# Editing a nanobody against a bacterial flavin reductase-like protein

Our target is a bacterial flavin reductase-like domain-containing protein.

Target sequence: MRKNFGPKSWLYPMPVLIIATYNEDKTADAMNAAWGAISQSNHISICVSAGHKTTQNILARKAFTVSMADAAHVVACDYVGVVSGNNEPNKMEKAGFHTTPSEFVDAPVIDELPMTLDCRLVSYDEETGRLVGEIVNVSAKEEVLSENGKIDPQKWQPITFDPVNSTYLVLGEKVGNAFKDGMTLK

Starting nanobody, numbered sequentially along the chain: QVQLVETGGGLVQAGGSLRLSCAASGNIYIIYFMGWFRQAPGKQRELVAAIDDGLNPFYADSVKGRFTISRDNTKGSVYLQMNSLKPEDTAVYYCAAARFWNLEGLRDYWGRGTQVTVSS

Folding the sequences together gives this model.
């Protein structure tokens, strides 16, 4: 028994990406996006409208950071996707976001979000809205590292977007080992 | 491209109701969000309500409980039922649509606007 819903933009899991840039005056701006994925080695693709202030900043500076939204900052991460920096100049302050300049690209790193990709612009196709960035660095706060120094999503609960119900969910428990569990069926 | 045309604005007394309609034409199959913004004289344009292609609505706090957004994906139409109208609801109401996820991104396409005036 299967229910048909017609065409819908429904996919699980979907990321919640926080994209940060500098404005012309070197103040920070951020927005969120959920339509993104790794699309080549060290490359991220995100669908964004050309009309976003954040998109125009990326086109001008050729740089941006991408941080993973988490459960602890869900309100702030949702807020930056609801308002435009063009209409709310205090957007970053109201979100409670503080920034430090990236060591690798001309873009701000959001201090409160524990995992960040430093990106250089590769291309933007206005017709499809497809933004491609080269990931030149990945950083994470020490508090989200396991004892062996690897990033552990169980320690900081990155969130996923639920497009069916318009909610945010945390990632669940580990359920298997990639490239190993399937070998049990040989 | 997408074109948006609003109808249904007008003058109404406080406590009254209006229903706004917006019809999209052109390549409507690429539209993810449709919604309504408003702009009162001397104020910035603000989001009123939005609805995605899965029919999940979002409302600004100032209109929650009084306004209802709905959408017909096959017609490419979005509607705003405005009840219990107040003088502070007076504004030009703009239909907007966006191709991609992000409510702030209801900036790909705009209608020309329709005036709503609520008399006290």
């Amino acid at each position: 028994m299967r229910k048909n819903f017609g065409p819908k933009s429904w996919l699980y899991p979907m990321p919640v990406l926080i994209i940060a840039t500098y404005n012309e005056d070197k103040t920070a701006d951020a927005m969120n996006a959920a339509w993104g994925a790794i699309s080549q080695s060290n490359h991220i693709s995100i669908c964004v409208s050309a009309g976003h202030k954040t998109t125009q900043n990326i086109l001008a500076r050729k740089a941006f950071t991408v941080s993973m939204a988490d459960a602890a900052h869900v309100v702030a991460c949702d807020y930056v996707g609801v308002v435009s920096g063009n209409n709310e100049p205090n957007k970053m302050e109201k979100a409670g976001f503080h920034t430090t300049p990236s060591e690798f690209v001309d873009a701000p790193v959001i201090d409160e979000l524990p995992m960040t990709l430093d990106c250089r612009l590769v291309s933007y196709d206005e017709e499809t809205g497809r933004l491609v960035g080269e990931i030149v660095n990945v950083s994470a706060k020490e508090e989200v590292l396991s004892e062996n120094g690897k990033i552990d999503p169980q320690k900081w609960q990155p969130i996923t977007f639920d497009p069916v119900n318009s909610t945010y969910l945390v990632l669940g428990e580990k359920v298997g080992n990639a490239f190993k569990d399937g070998m049990t069926l040989k | 491209q997408v074109q948006l045309v609003e109808t249904g604005g007008g003058l109404v007394q406080a406590g009254g109701s209006l229903r706004l309609s917006c019809a999209a034409s052109g390549n409507i199959y690429i539209i993810y969000f449709m919604g309504w913004f408003r702009q009162a004289p001397g104020k910035q344009r603000e989001l009123v309500a939005a609805i995605d292609d899965g029919l999940n609505p979002f409302y600004a706090d100032s209109v929650k409980g009084r306004f209802t957004i709905s959408r017909d994906n096959t017609k490419g139409s979005v509607y705003l039922q405005m009840n219990s109208l107040k003088p502070e609801d007076t504004a030009v109401y703009y239909c907007a649509a966006a191709r991609f996820w992000n409510l702030e991104g209801l900036r790909d396409y705009w209608g020309r606007g329709t005036q709503v005036t609520v008399s006290s």

Every structure and binding effect we discuss is a computer prediction, not a laboratory measurement.

## N56Y

We begin in the nanobody's CDR2. Asn56 hydrogen-bonds to the target's Ser166 and to the backbone of Pro163 and Val164, and the edit makes it a tyrosine.

This mutant's affinity is estimated to be lower than that of the starting sequence, which remains our working design. Tyr56 rests against the target's Asn165 and Ser166, but the hydrogen bonds are gone. A short amide probably suits this polar loop better than a ring.

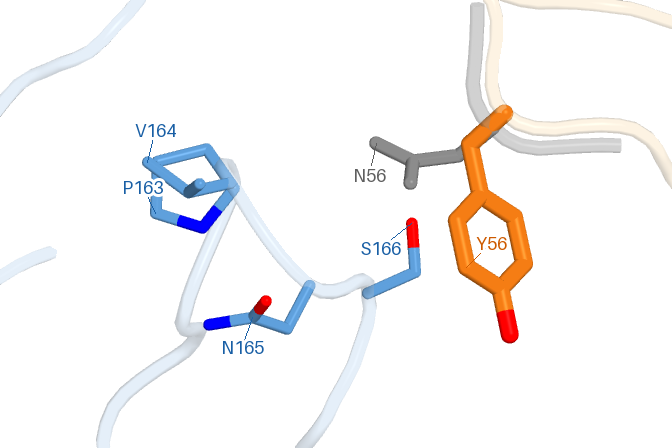
Here is N56Y beside target residues Pro163 to Ser166, with the old side chain gray, the new one orange and the target's residues blue. In every panel, a dashed line is a polar contact in that particular model; a bond that most other predictions lack is treated as absent in the text.

## W101G

Now to CDR3, where Trp101 lies against the target's Asn32, Ala33, Ala34, Trp35 and Phe161. Glycine removes that whole side chain.

W101G likely favors complex formation, and it joins the working design. Gly101 only grazes Trp35, but other contacts shift. The binder's Tyr32 gains contact with Phe161 and a hydrogen bond to the Pro163 backbone, and its Tyr29 meets Pro7. Contacts with the target's Ser9 and Glu126 are lost. Perhaps the tryptophan was crowding the interface, or perhaps glycine lets the loop bend more comfortably.

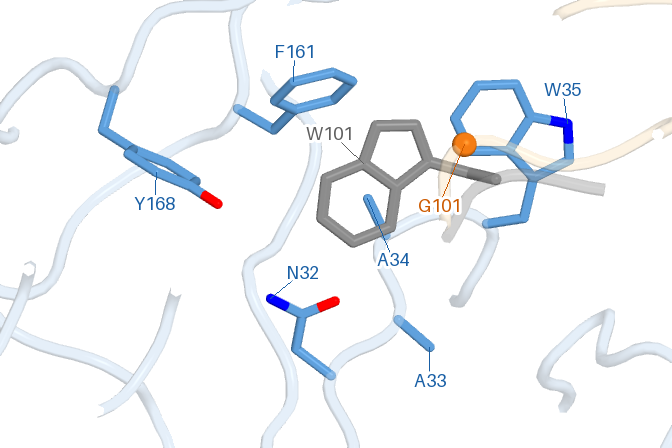
W101G is shown with the target's Asn32 to Trp35, Phe161 and Tyr168.

## R99K

Arg99, also in CDR3, hydrogen-bonds to the backbone of the target's Glu127. Lysine keeps the positive charge.

The mutant should bind less tightly than the working design, so arginine stays. Lys99 makes the same backbone bond, while the binder's Tyr32 loses its packing against Pro163. Arginine's broad guanidinium group may hold the loop in a better position, though the local contacts don't show why.

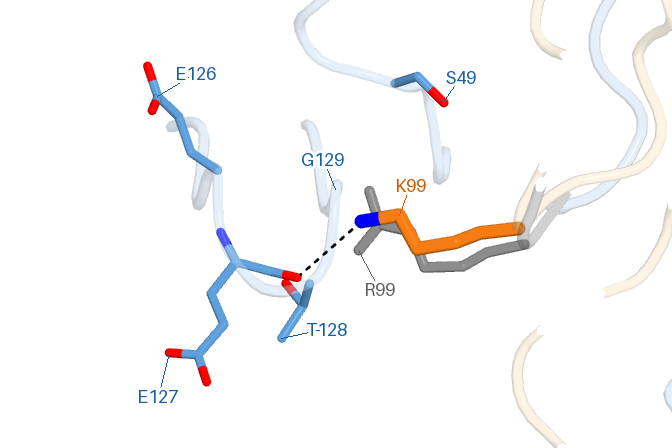
R99K appears with the target's Ser49 and Glu126 to Gly129.

## F100L

Next door, the binder's Phe100 nestles among the target's Trp35, Cys47, Val48 and Gly129. We try leucine, another hydrophobic residue.

The estimated affinity falls far below the working design's, and we keep phenylalanine. The prediction gives no reliable placement for this mutant, so we have no new contacts to read. Presumably this site needs the size and flat shape of the ring as well as its hydrophobicity.

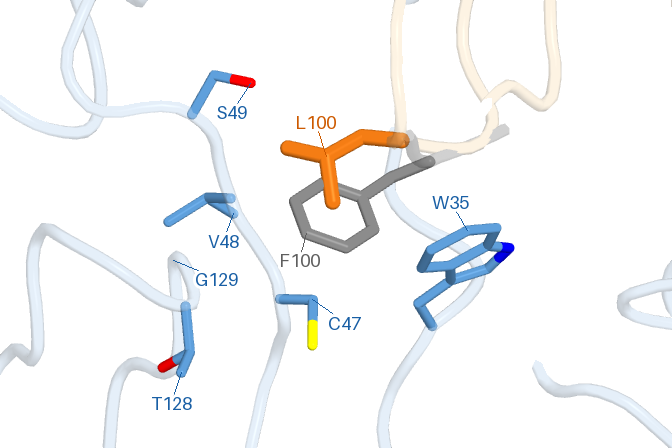
We see F100L with the target's Trp35, Cys47 to Ser49, Thr128 and Gly129.

## Y29H

In CDR1, Tyr29 leans on the target's Pro7. This mutant puts histidine there.

Y29H likely leaves complex formation about unchanged, and we don't carry it forward. His29 touches the same proline, which suggests that either flat ring can serve.

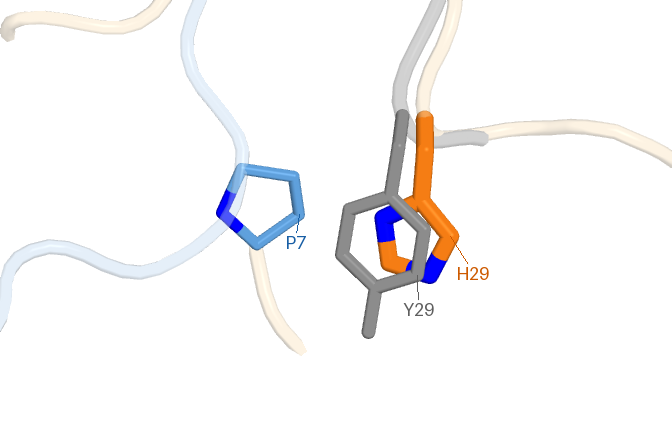
This view shows Y29H and the target's Pro7.

## D52T and N102V

Here two edits come together. Asp52 in CDR2, which hydrogen-bonds to the target's Ser166, becomes threonine. Asn102 in CDR3, which hydrogen-bonds to the target's Asn32 and touches its His52, becomes valine.

This mutant should bind more tightly than the working design, so we adopt both edits. Thr52 hardly reaches Ser166, but the binder's Asn56 now contacts that serine and hydrogen-bonds to it. Val102 sits against the target's Met31, His52 and Gly81, and the binder's Leu103 gains a backbone hydrogen bond with Gly81. A compact nonpolar group may suit the space beside the methionine, but we can't credit either edit separately.

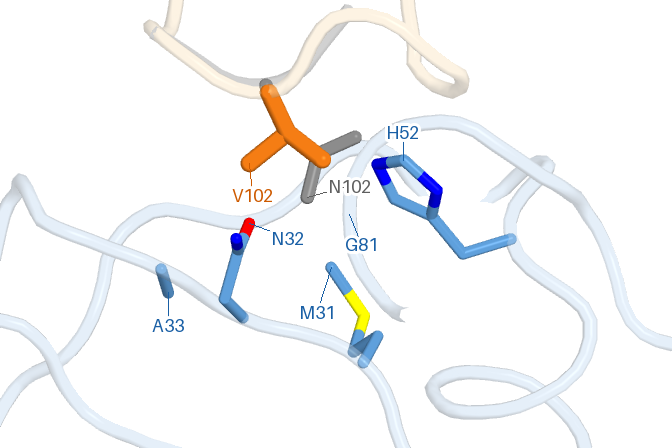
N102V is drawn with the target's Met31 to Ala33, His52 and Gly81.

## D53I

Back in CDR2, Asp53 now lies against the target's Lys8 and hydrogen-bonds to Trp10. The edit replaces it with isoleucine.

Affinity is estimated to be lower than the working design's, so aspartate stays. Ile53 still touches Lys8 but loses the bond to Trp10. That loss is a plausible cause, as is removing a negative charge beside a lysine.

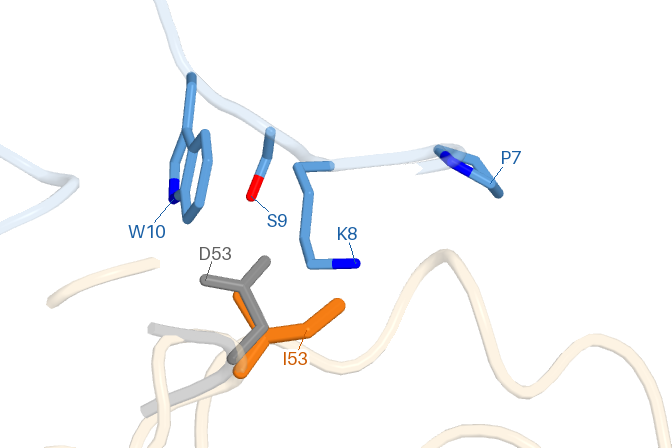
D53I appears beside target residues Pro7 to Trp10.

## F100Q and D108N

This mutant changes CDR3 in two places. Phe100, in its site by the target's Trp35 and Cys47, becomes glutamine. Asp108, which hydrogen-bonds to the target's Ser49, becomes asparagine.

Together, the edits likely disfavor complex formation strongly, and neither is kept. No dependable bound arrangement emerges. Given the leucine result, we suspect the loss of the ring, though D108N may contribute too.

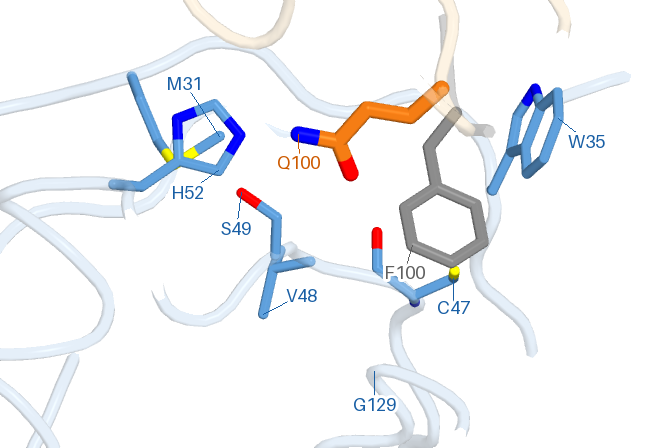
F100Q is shown with the target's Met31, Trp35, Cys47 to Ser49, His52 and Gly129.

## E104T

Glu104 in CDR3 hydrogen-bonds to the target's His52, makes a backbone-to-backbone bond with Gly81, and lies along Val82, Val83 and Ser84. We shorten it to threonine.

The mutant should bind less tightly than the working design, and we set it aside. Thr104 keeps the packing and adds a side-chain bond to the Gly81 backbone, while the binder's Asp53 gains packing with Trp10. But the His52 bond disappears, as does the link from the binder's Leu103 to Gly81. Glutamate's reach to the histidine seems to matter more than those gains.

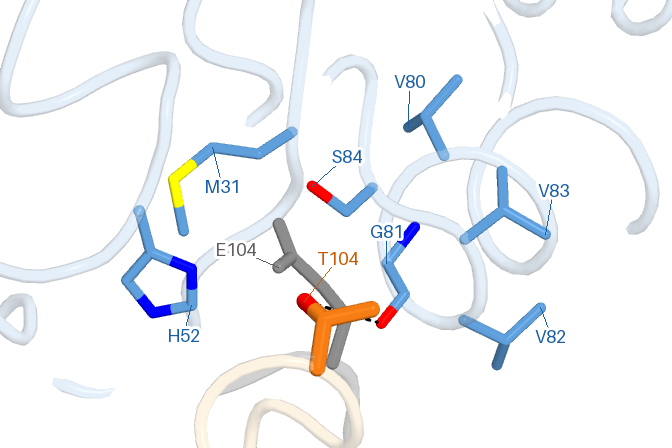
Here is E104T with the target's Met31, His52 and Val80 to Ser84.

## R107Y

Further along CDR3, Arg107 only brushes the target's Gly51, Ser84 and Asn87. It becomes tyrosine.

This mutant's estimated affinity is below the working design's, so we keep arginine. Tyr107 finds no lasting contact with the target. The binder's Leu106 now meets Gly51, but its Val102 and Leu103 lose their contacts with Gly81, and Glu104 loses its bond to His52. So a residue that hardly touches the target may still help shape the loop that does.

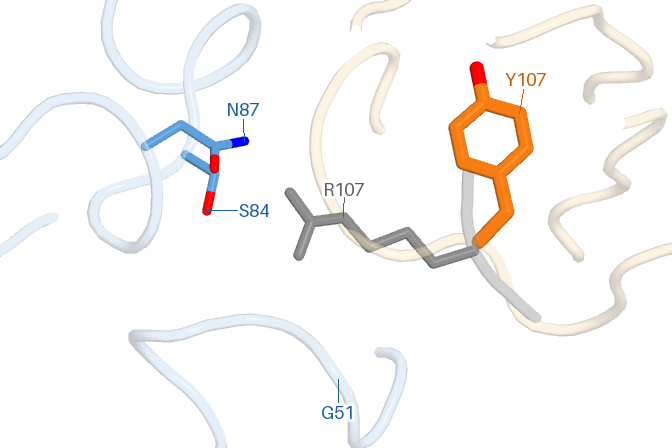
R107Y is drawn with the target's Gly51, Ser84 and Asn87.

## L103F and E104G

Both of these CDR3 residues bond through their backbones to the target's Gly81, and Glu104 also contacts His52 and Val82 to Ser84. Leu103 becomes phenylalanine and Glu104 becomes glycine.

The pair likely disfavors complex formation, and the working design stands. Phe103 touches Val82 but loses its backbone bond, Gly104 keeps only its backbone bond, and the binder's Val102 loses contact with Gly81. Losing the glutamate may hurt here as it did with threonine, but we can't separate the two edits.

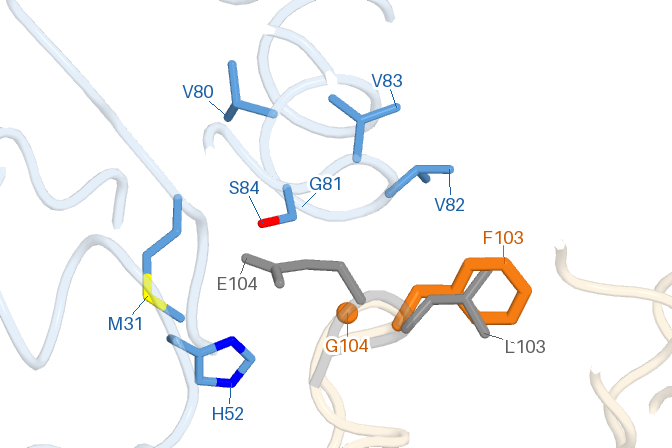
L103F and E104G appear with the target's Met31, His52 and Val80 to Ser84.

## G101T

We return to the binder's Gly101, which makes only glancing contact with the target's Trp35, and try threonine.

The mutant should bind far less tightly than the working design, so glycine stays. Thr101 does touch Trp35 and Phe161, as tryptophan did, yet both fare worse than glycine. We infer that this position needs free space or backbone flexibility more than extra contact.

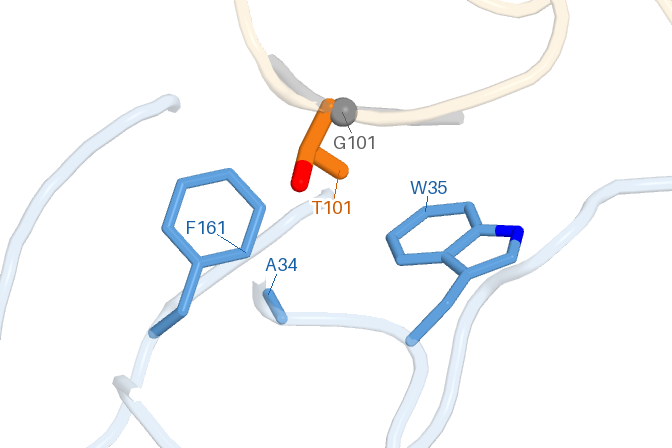
We see G101T beside the target's Ala34, Trp35 and Phe161.

## R99H

In the current working design, Arg99 hydrogen-bonds to the backbone of the target's Glu127 and Thr128. This time we substitute histidine.

Affinity is estimated to be much lower, and arginine stays again. His99 loses those bonds and merely skims the target's Trp35. Histidine is probably too short to reach the loop, and the lysine result suggests that length and charge alone aren't enough either.

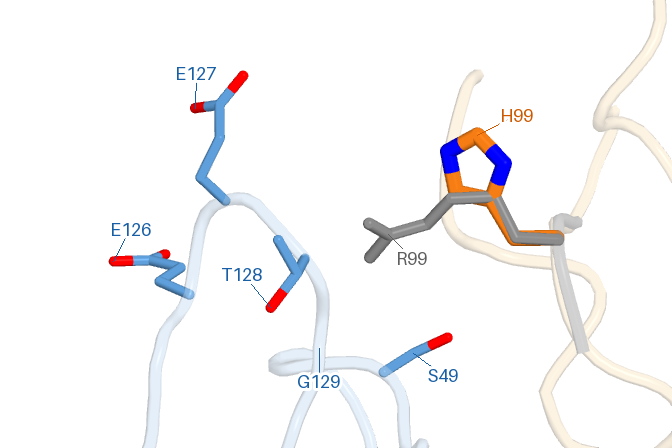
R99H is shown with the target's Ser49 and Glu126 to Gly129.

## Y32L and G101R

The binder's Tyr32, in CDR1, rests against the target's Trp35, Phe161 and Pro163 and hydrogen-bonds to the Pro163 backbone. It becomes leucine, while Gly101, lightly touching that same Trp35, becomes arginine.

This combination likely disfavors complex formation to a large degree, and we keep neither edit. The prediction can't place the mutant with confidence. Leucine lacks tyrosine's ring and hydroxyl, and arginine adds bulk where glycine has done best, so either edit could be responsible.

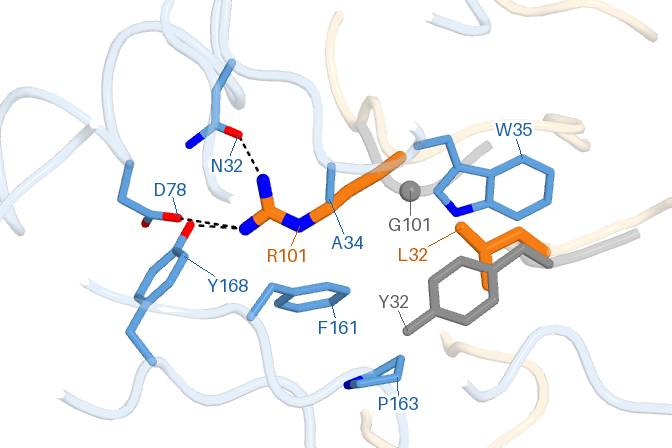
Y32L and G101R are drawn with the target's Asn32, Ala34, Trp35, Asp78, Phe161, Pro163 and Tyr168.

## D108E

Asp108 in CDR3 hydrogen-bonds to the target's Ser49. Glutamate offers the same charge on a longer arm.

The mutant should bind about as well as the working design, which we leave unchanged. Glu108 keeps the hydrogen bond and also presses against the serine. Apparently a carboxylate of either length will do.

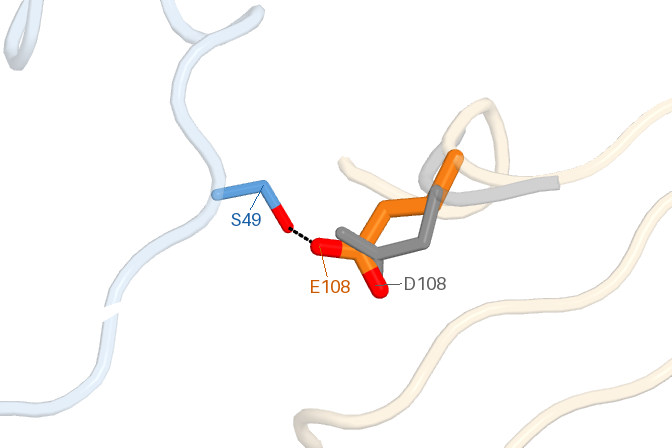
This view shows D108E and the target's Ser49.

## The resulting design

Our best design overall carries D52T, W101G and N102V. It is predicted to bind far better than the starting nanobody, and its interface is modelled with confidence.

Final sequence: QVQLVETGGGLVQAGGSLRLSCAASGNIYIIYFMGWFRQAPGKQRELVAAITDGLNPFYADSVKGRFTISRDNTKGSVYLQMNSLKPEDTAVYYCAAARFGVLEGLRDYWGRGTQVTVSS

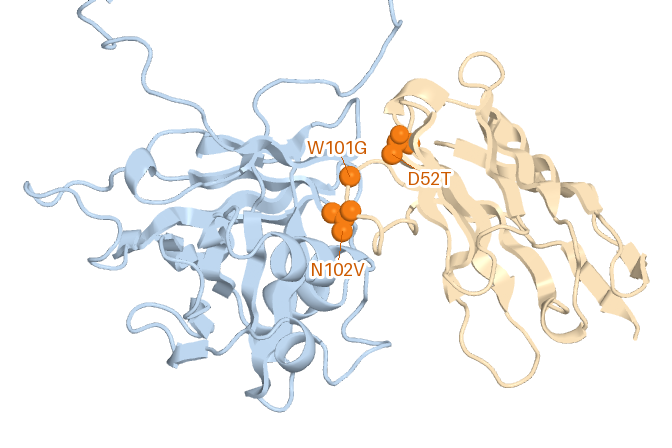
The whole final complex shows the target in pale blue, the binder in pale orange and the side chains that differ from the start as orange spheres.

## What this target wants from a binder

The predictions favor an interface carried mainly by CDR3. Keep the binder's Phe100 against the target's Trp35, Cys47 and Val48, with Arg99 reaching the backbone of Glu127 and Thr128. Follow them with glycine at 101. Valine at 102, beside the target's Met31, is favored together with threonine at 52, although we have only seen them as a pair. Glutamate at 104 supplies the bond to the target's His52, and the backbone at 103 and 104 holds on to Gly81.

Around that core, the predictions favor the binder's Asp53 and Asn56 for hydrogen bonds to the target's Trp10 and its loop around Val164. The binder's Tyr32 covers Trp35, Phe161 and Pro163, though it was never changed alone. Position 29 accepts tyrosine or histidine, and 108 accepts either acid.

By these predictions, we should avoid losing the ring at 100, adding a side chain at 101, trading CDR2's hydrogen bonds for hydrophobic bulk, or shortening Glu104. We should also be wary of replacing Arg99, even with lysine, or Arg107, which may support the loop despite making so little contact itself.